The binder covers a surface of the bacterial addiction module toxin RelE that runs from a hydrophobic loop, across strands rich in basic side chains, to a helix near the C-terminus with exposed valine and tyrosine side chains. Every structure and outcome described here is computed, and none comes from a binding measurement.

Target sequence: MNTHPTKWTLEFTERANKDFKKLDAETYRRIKNFIDKSLLQAENPRLLGKPLSGNLKEFWRYRVGDYRLVCEIFDHKLTIVALKIDHRSKVYKKVHLLKSSV

Starting minibinder, 81 residues: PSPEARELIEVVNYLESEMISHLSELSDEMRAVVFDFIAKFDAFVEVDGDNVARLDEYLESGRDTLAVVKYKADRHREAQQ

In silico complex, binder last:
């Protein structure tokens, strides 16, 4: 039985869903635990993360180890939409590959 | 700049090139966000481009910005189906 005072739900964009499915088992468990036991249980999920800078302040990011979860929050629907889940090293790997293709 | 600073600058430049690749699928407001990021980073590099801590902040901000850019571009493409 769920006894939480707030019933937040999470939706994934197609892109974020692909990110989530590519995670190894340990990382999947850590991120799912964060989502299920912290993010969706919070009265104010904003307190667990930070807003994006500039004109993107309606978007929020959360850190789980070396992974980032980027979300948009819809208070009137009590819905959080995950846009992306990725590891910081992914961008360095891309840049390294481009340099190798000189 | 130092080797570490150069690598961070290259990563941010890559992120910017990715943002630019989506410009045709962005609103005027979102395009302005992309151009503002690029302008601010260019100005920063000119005056303080060896500052690794600040470069790291720009890299993380760029990763976040690109995530939103891709999201908005995806929604634009979906609306045209």

In the starting model, binder helix 1 lies against target Val91, Tyr92 and Val95, and helix 2 touches target Leu56. Helix 3 supplies most of the interface, facing target Arg15, Arg61, Arg68, Lys84 and Arg88 as well as the loop residues Leu52, Leu56 and Phe59. Each candidate is made from the current lead and compared with it, beginning with this design.

## Candidate 1

Arg63→Tyr + Ala67→Gln is predicted to be strongly deleterious. In the current lead, binder Arg63 forms a salt bridge with target Asp86 while sitting near the like charges of Arg68 and Arg88, and binder Ala67 fits against target Val70 and Lys84. The mutant cannot be placed reliably on the target. Glutamine may be too large for the alanine's space, but the two mutations are not separated.

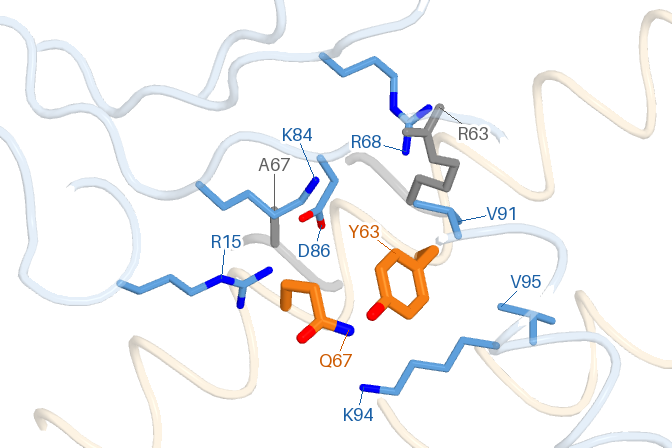
Arg63→Tyr + Ala67→Gln, with old side chains in gray, new ones in orange and target residues, including Arg68, Lys84 and Asp86, in blue. In every panel, a dashed line is a polar contact in that particular model; the discussion ignores those that don't recur across predictions.

## Candidate 2

With Asp64→Ala + Asp74→Lys, predicted affinity is much lower. Binder Asp64 touches target Leu52 and pairs with Arg61 and Arg68, while binder Asp74 pairs with target Arg15. No dependable bound arrangement emerges for the mutant. Removing both carboxylates and adding a positive charge probably suits this basic surface poorly.

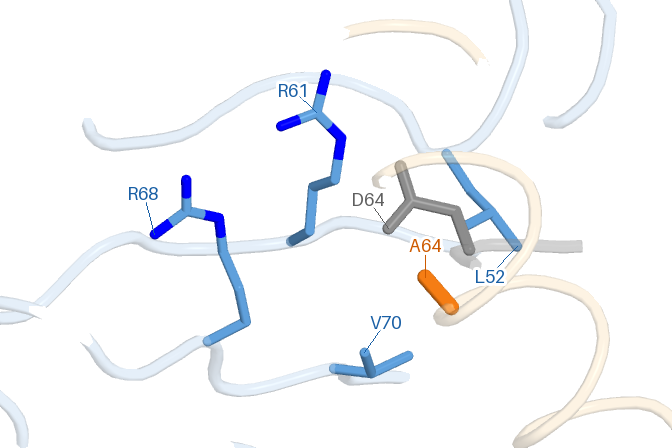
Asp64→Ala among target Leu52, Arg61, Arg68 and Val70.

## Candidate 3

Met30→Tyr + Thr65→Phe makes the modelled interaction far weaker. Binder Met30, on helix 2, and Thr65, on helix 3, both rest against target Leu56. Two aromatic rings may crowd that leucine, although the mutant's position is too uncertain to confirm this.

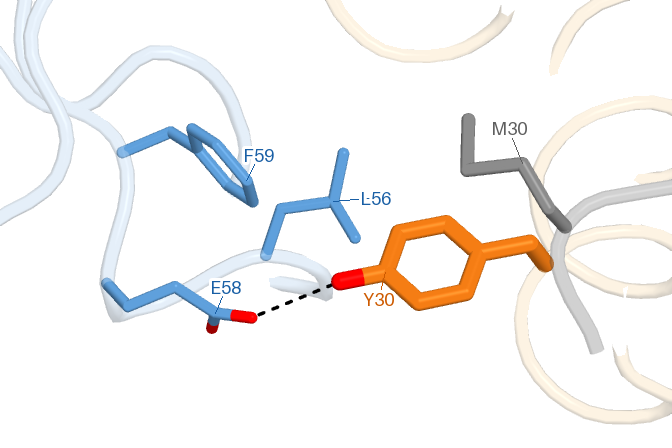
Met30→Tyr beside target Leu56, Glu58 and Phe59.

## Candidate 4

Lys72→Arg + Asp74→Ser is predicted to diminish binding sharply. Binder Lys72 only grazes target Phe59, whereas binder Asp74 lies against target Arg15 in a salt bridge. The mutant has no well-defined binding mode. Losing the carboxylate is a plausible cause shared with candidate 2, but both candidates carry a second mutation.

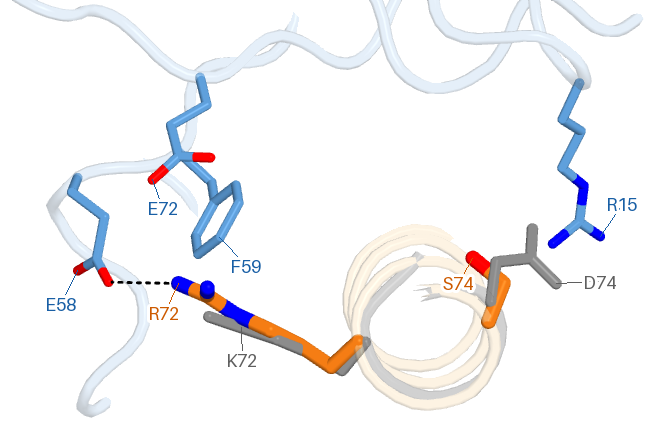
Lys72→Arg + Asp74→Ser with target Arg15, Glu58, Phe59 and Glu72.

## Candidate 5

Predicted affinity is much lower for Asp64→Glu. The binder's aspartate sits against target Leu52, Arg61 and Arg68, and with glutamate the complex can no longer be modelled with confidence. The charge is unchanged and the side chain is just one methylene longer, which suggests that this site depends on size and on exactly where the carboxylate lies.

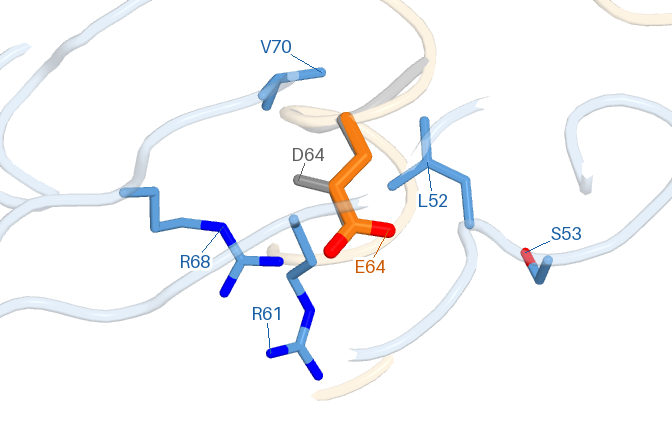
Asp64→Glu, with the variant laid onto the earlier design's pose, near target Leu52, Arg61 and Arg68.

## Candidate 6

Leu59→Asp + Lys70→Glu is predicted to be highly deleterious. Binder Leu59 makes a hydrophobic contact with target Tyr92, and binder Lys70 lies close to the like charges of target Arg15 and Lys84. The mutant yields no trustworthy complex. Reversing the charge at position 70 looks chemically reasonable, so the likelier problem is a carboxylate in the leucine's nonpolar site.

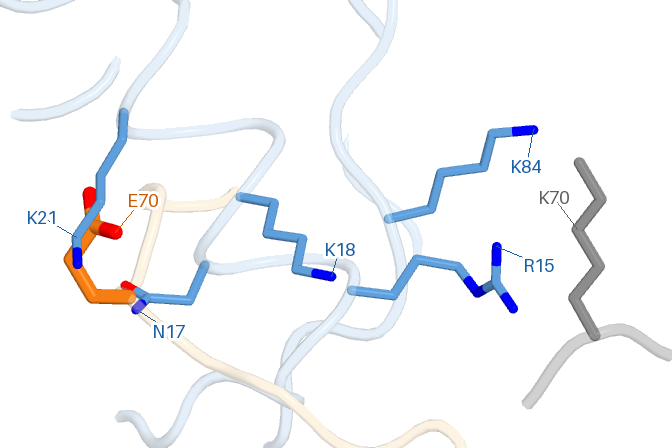
Lys70→Glu, with the variant superposed on the earlier design's pose, near target Arg15, Lys18 and Lys84.

## Candidate 7

The modelled interaction gets weaker with Asp56→Glu. Binder Asp56 forms a salt bridge with target Arg88, but the longer glutamate finds no lasting partner. Binder Glu60 also loses its bridge to that arginine, and binder Ala67 parts from target Val70. A new hydrogen bond from binder Arg63 to the backbone of target His87 apparently does not compensate.

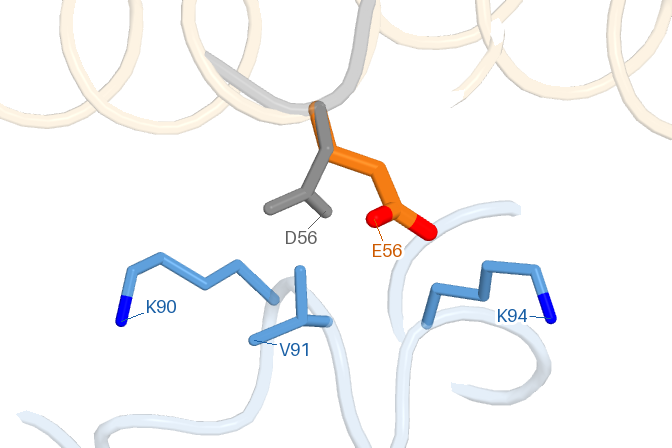
Asp56→Glu, with the old binder laid onto the new pose, near target Lys90, Val91 and Lys94.

## Candidate 8

Thr65→Ile is predicted to be neutral. The binder's threonine rests on target Leu56, while isoleucine only brushes it, and the hydrogen bond from binder Ser61 to target Ser53 disappears. The added hydrophobicity brings no closer packing, and the starting design remains the current lead.

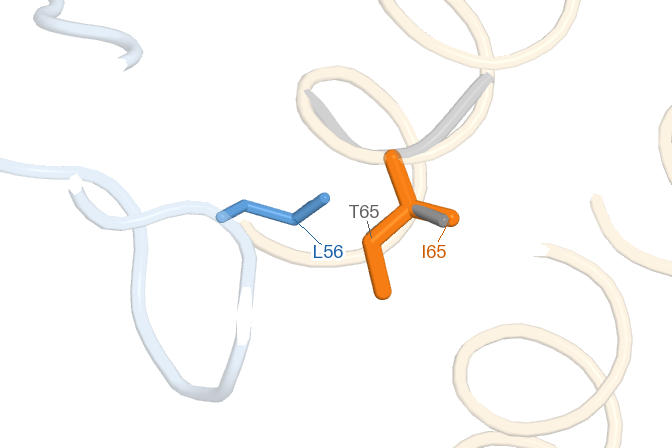
Thr65→Ile next to target Leu56.

## Candidate 9

Ser61→Asp + Arg63→Met is predicted to boost binding. Binder Asp61 keeps the serine's hydrogen bond to target Ser53. Binder Met63 gives up the salt bridge to target Asp86, but it lies against target Arg88 and Val91 and no longer holds a positive charge near the target's arginines. Binder Asp64 now presses against target Arg61 and loses its bridge to Arg68.

Less repulsion and more nonpolar contact probably explain the gain, though neither mutation is tested alone. Both are carried forward in the current lead.

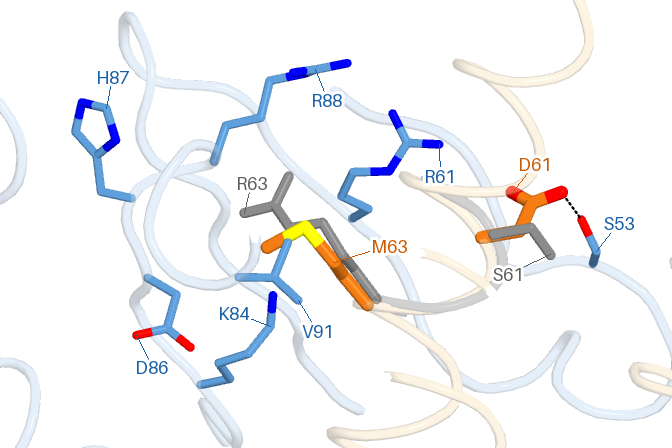
Ser61→Asp + Arg63→Met with target Ser53, Asp86, Arg88 and Val91.

## Candidate 10

With Val11→Leu, predicted affinity is far lower. Binder Val11 nestles among target Val91, Tyr92 and Val95, whereas leucine reaches only Val95. Binder Tyr14 also comes away from target Val91 and Lys94, and binder Met30 from target Leu56. The larger side chain seems to keep helix 1 from seating closely.

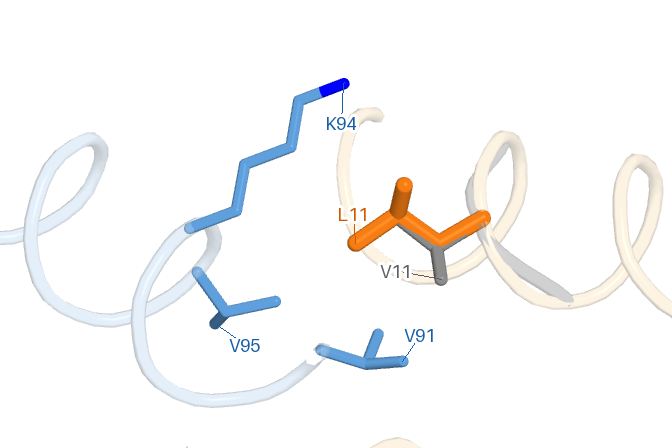
Val11→Leu, with the old binder superposed on the new pose, beside target Val91, Lys94 and Val95.

## Candidate 11

Leu15→Tyr + Asp61→Gln makes the modelled interaction much weaker. Binder Tyr15 still touches target Val91, but binder Val11 and Tyr14 lose that valine, and Tyr14 also leaves target Lys94. Binder Gln61 meets target Ser53 without the hydrogen bond, while binder Met63 gains contact with target Asp86. As in candidate 10, extra bulk on helix 1 may displace its neighbours, though the lost hydrogen bond could contribute.

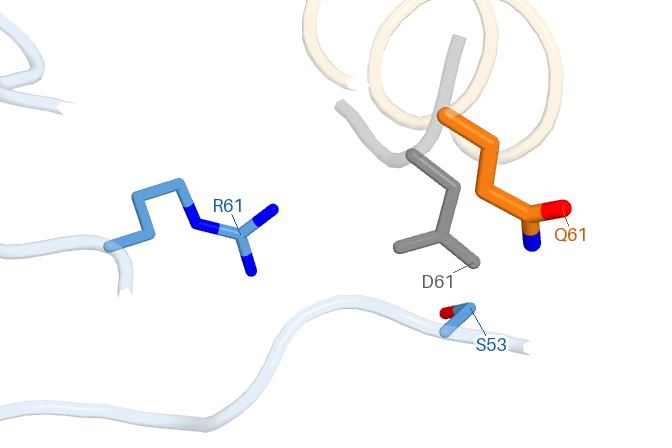
Asp61→Gln near target Ser53 and Arg61.

## Candidate 12

Thr65→Ile + Tyr71→Lys is predicted to diminish binding greatly. Binder Tyr71 lays its ring against target Thr13, Phe59 and Leu83 and hydrogen bonds to Glu72. The mutant's placement is unresolved. Because Thr65→Ile was neutral in the starting design, replacing this ring with a flexible, charged chain is the more likely cause.

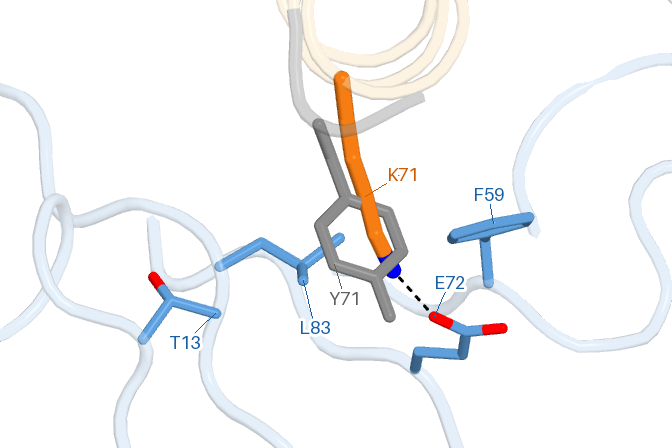
Tyr71→Lys among target Thr13, Phe59, Glu72 and Leu83.

## Candidate 13

Predicted affinity is lower with Asp61→His + Tyr71→Phe. Binder Phe71 preserves the ring's contacts but lacks the hydroxyl that bonds to target Glu72. Binder His61 likewise touches target Ser53 without hydrogen bonding to it. The polar interactions appear useful, although their individual shares are unknown.

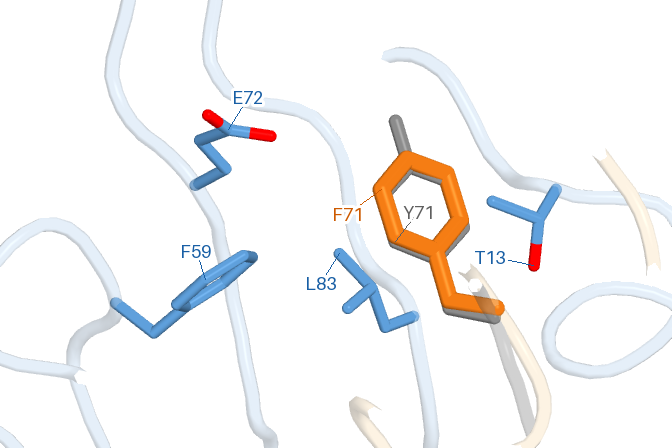
Tyr71→Phe among target Thr13, Phe59, Glu72 and Leu83.

## Candidate 14

Glu60→Leu + Lys70→Glu is predicted to be beneficial. Binder Glu70 stays against target Arg15 and adds a salt bridge to Lys84. Binder Leu60 trades salt bridges with target Arg68 and Arg88 for packing against Arg68, whose long side chain offers nonpolar surface as well as charge. Binder Asp64 switches its bridge from target Arg61 to Arg68.

Better charge matching at position 70 is a plausible contributor, but the credit cannot be divided. The result also supports Leu59→Asp as the problem in candidate 6. Leu60 and Glu70 join Asp61 and Met63 in the current lead.

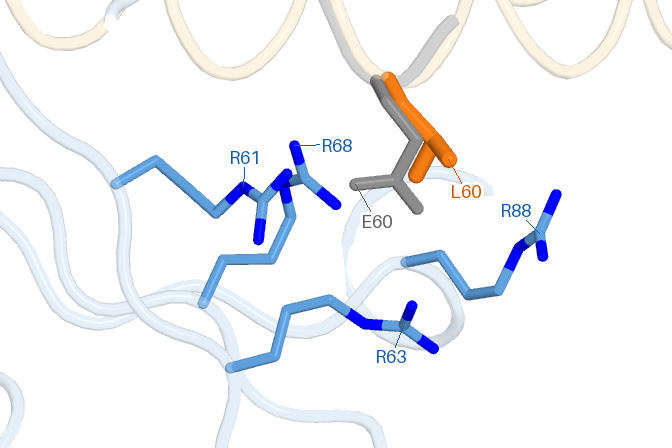
Glu60→Leu facing the target's Arg61, Arg63, Arg68 and Arg88.

## Candidate 15

The modelled interaction gets far weaker with Leu60→Glu + Val68→Leu. The restored binder Glu60 forms salt bridges with the target's Arg61, Arg63, Arg68 and Arg88, and binder Leu68 reaches target Leu52 in addition to Leu56 and Phe59. However, binder Met30 and Thr65 both lose target Leu56, and binder Met63 loses target His87. The larger residue at position 68 may prop the binder away from the loop, at a cost the new salt bridges do not repay.

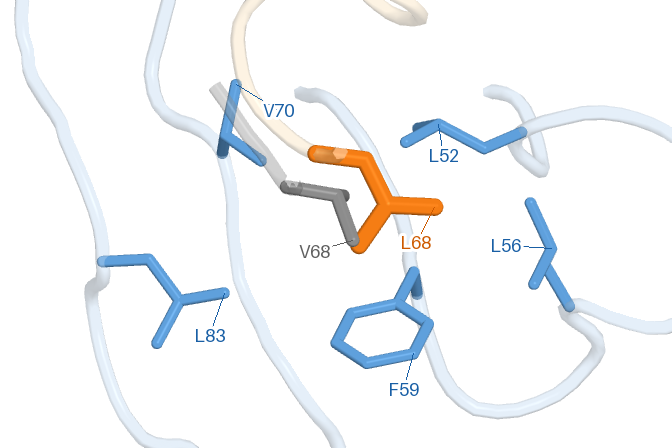
Val68→Leu with target Leu52, Leu56 and Phe59.

## Candidate 16

Asp64→Trp is predicted to be severely deleterious. In the current lead, Asp64 touches target Leu52 and pairs with target Arg68. With tryptophan, no credible docked structure results. The indole carries no charge and is probably too big for a site that did not accept glutamate.

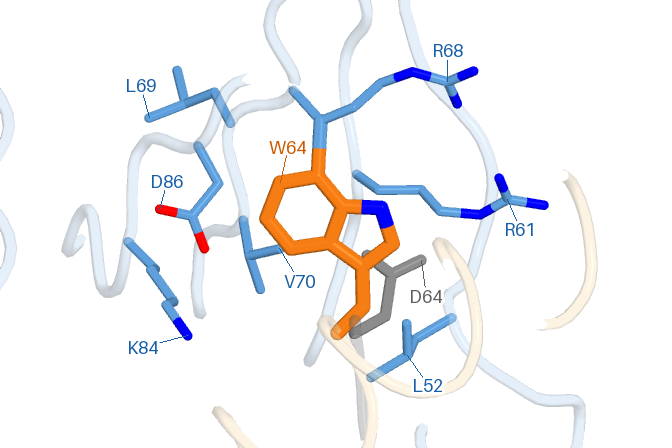
Asp64→Trp among target Leu52, Arg61, Arg68 and Val70.

## Candidate 17

For Asp64→Tyr + Val68→Leu, predicted affinity is much lower. The mutations remove the binder's carboxylate at target Arg68 and enlarge the side chain facing target Leu56 and Phe59. The complex is too uncertain for new contacts to be read, and earlier candidates suggest that either mutation could be responsible.

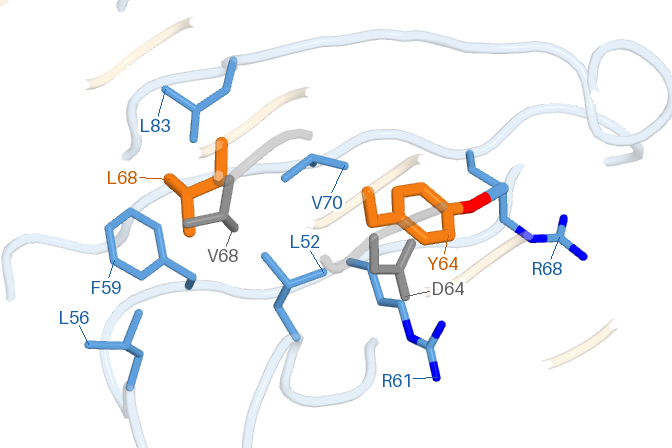
Asp64→Tyr + Val68→Leu with target Leu52, Leu56, Phe59, Arg61 and Arg68.

## Candidate 18

Glu10→Tyr is predicted to diminish binding substantially. Binder Glu10 forms a salt bridge with target Lys99, whereas tyrosine simply lies against target Val95 and Lys99. Elsewhere, binder Leu59 gains target Val91, binder Glu70 pairs with target Arg15, and binder Met63 loses target His87. The charge pair at position 10 seems important, though these mixed changes do not fully explain so large a drop.

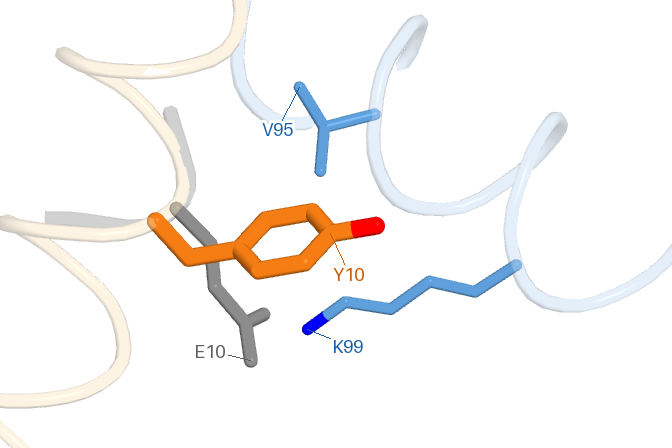
Glu10→Tyr beside target Val95 and Lys99.

## Candidate 19

With Leu59→Phe, predicted affinity is higher. The binder's leucine touches only target Tyr92, while phenylalanine spans target Arg88, Val91 and Tyr92, with no contacts lost elsewhere. The broad ring appears to fill available space against the target helix. The gain belongs to this single mutation, which is kept.

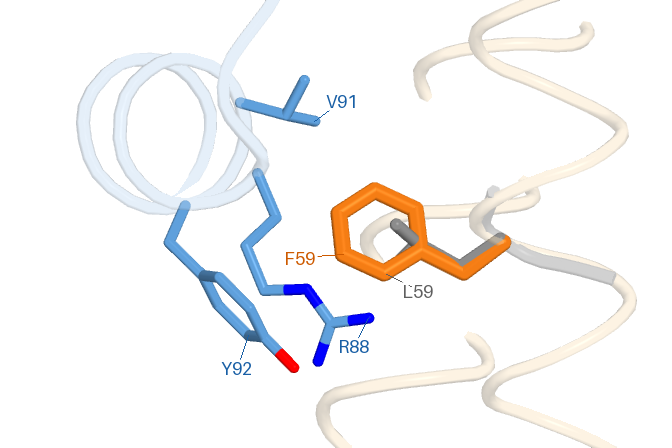
Leu59→Phe against target Arg88, Val91 and Tyr92.

## The resulting design

Candidate 19 is the best design overall, with far higher predicted affinity than the start and a confidently modelled interface. It carries Leu59→Phe + Glu60→Leu + Ser61→Asp + Arg63→Met + Lys70→Glu, all on helix 3.

Final sequence: PSPEARELIEVVNYLESEMISHLSELSDEMRAVVFDFIAKFDAFVEVDGDNVARLDEYFLDGMDTLAVVEYKADRHREAQQ

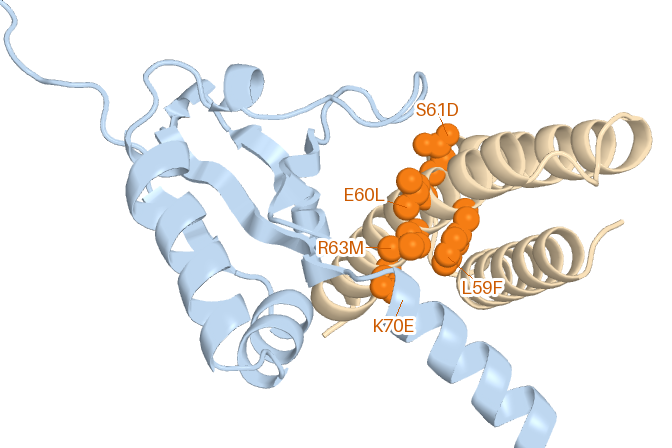
The whole final complex, with the target in pale blue, the binder in pale orange and side chains that differ from the start as orange spheres.

## What this surface asks of a binder

The predictions favor well-placed acidic side chains opposite the target's basic ones. Binder Glu10, Asp56, Asp64, Glu70 and Asp74 pair with target Lys99, Arg88, Arg68, Lys84 and Arg15, respectively. Length matters along with charge: aspartate is preferred to glutamate at binder positions 56 and 64, and every candidate that replaces Asp64 has much lower predicted affinity.

Around target Arg68, Arg88, Val91 and Tyr92, the predictions favor nonpolar packing from binder Phe59, Leu60 and Met63, although only the phenylalanine's benefit is isolated. Tyrosine suits binder position 71, offering a ring to target Thr13, Phe59 and Leu83 and a hydroxyl to target Glu72. Support for binder Asp61 is less direct, since it never changes alone.

Where the fit already seems close, the predictions favor keeping binder Val11 and, on the evidence of paired mutations, Leu15, Ala67 and Val68. They argue against adding bulk at those positions, placing aromatic rings at both 30 and 65, putting an acidic residue at 59, or removing the carboxylates at 10, 64 and 74.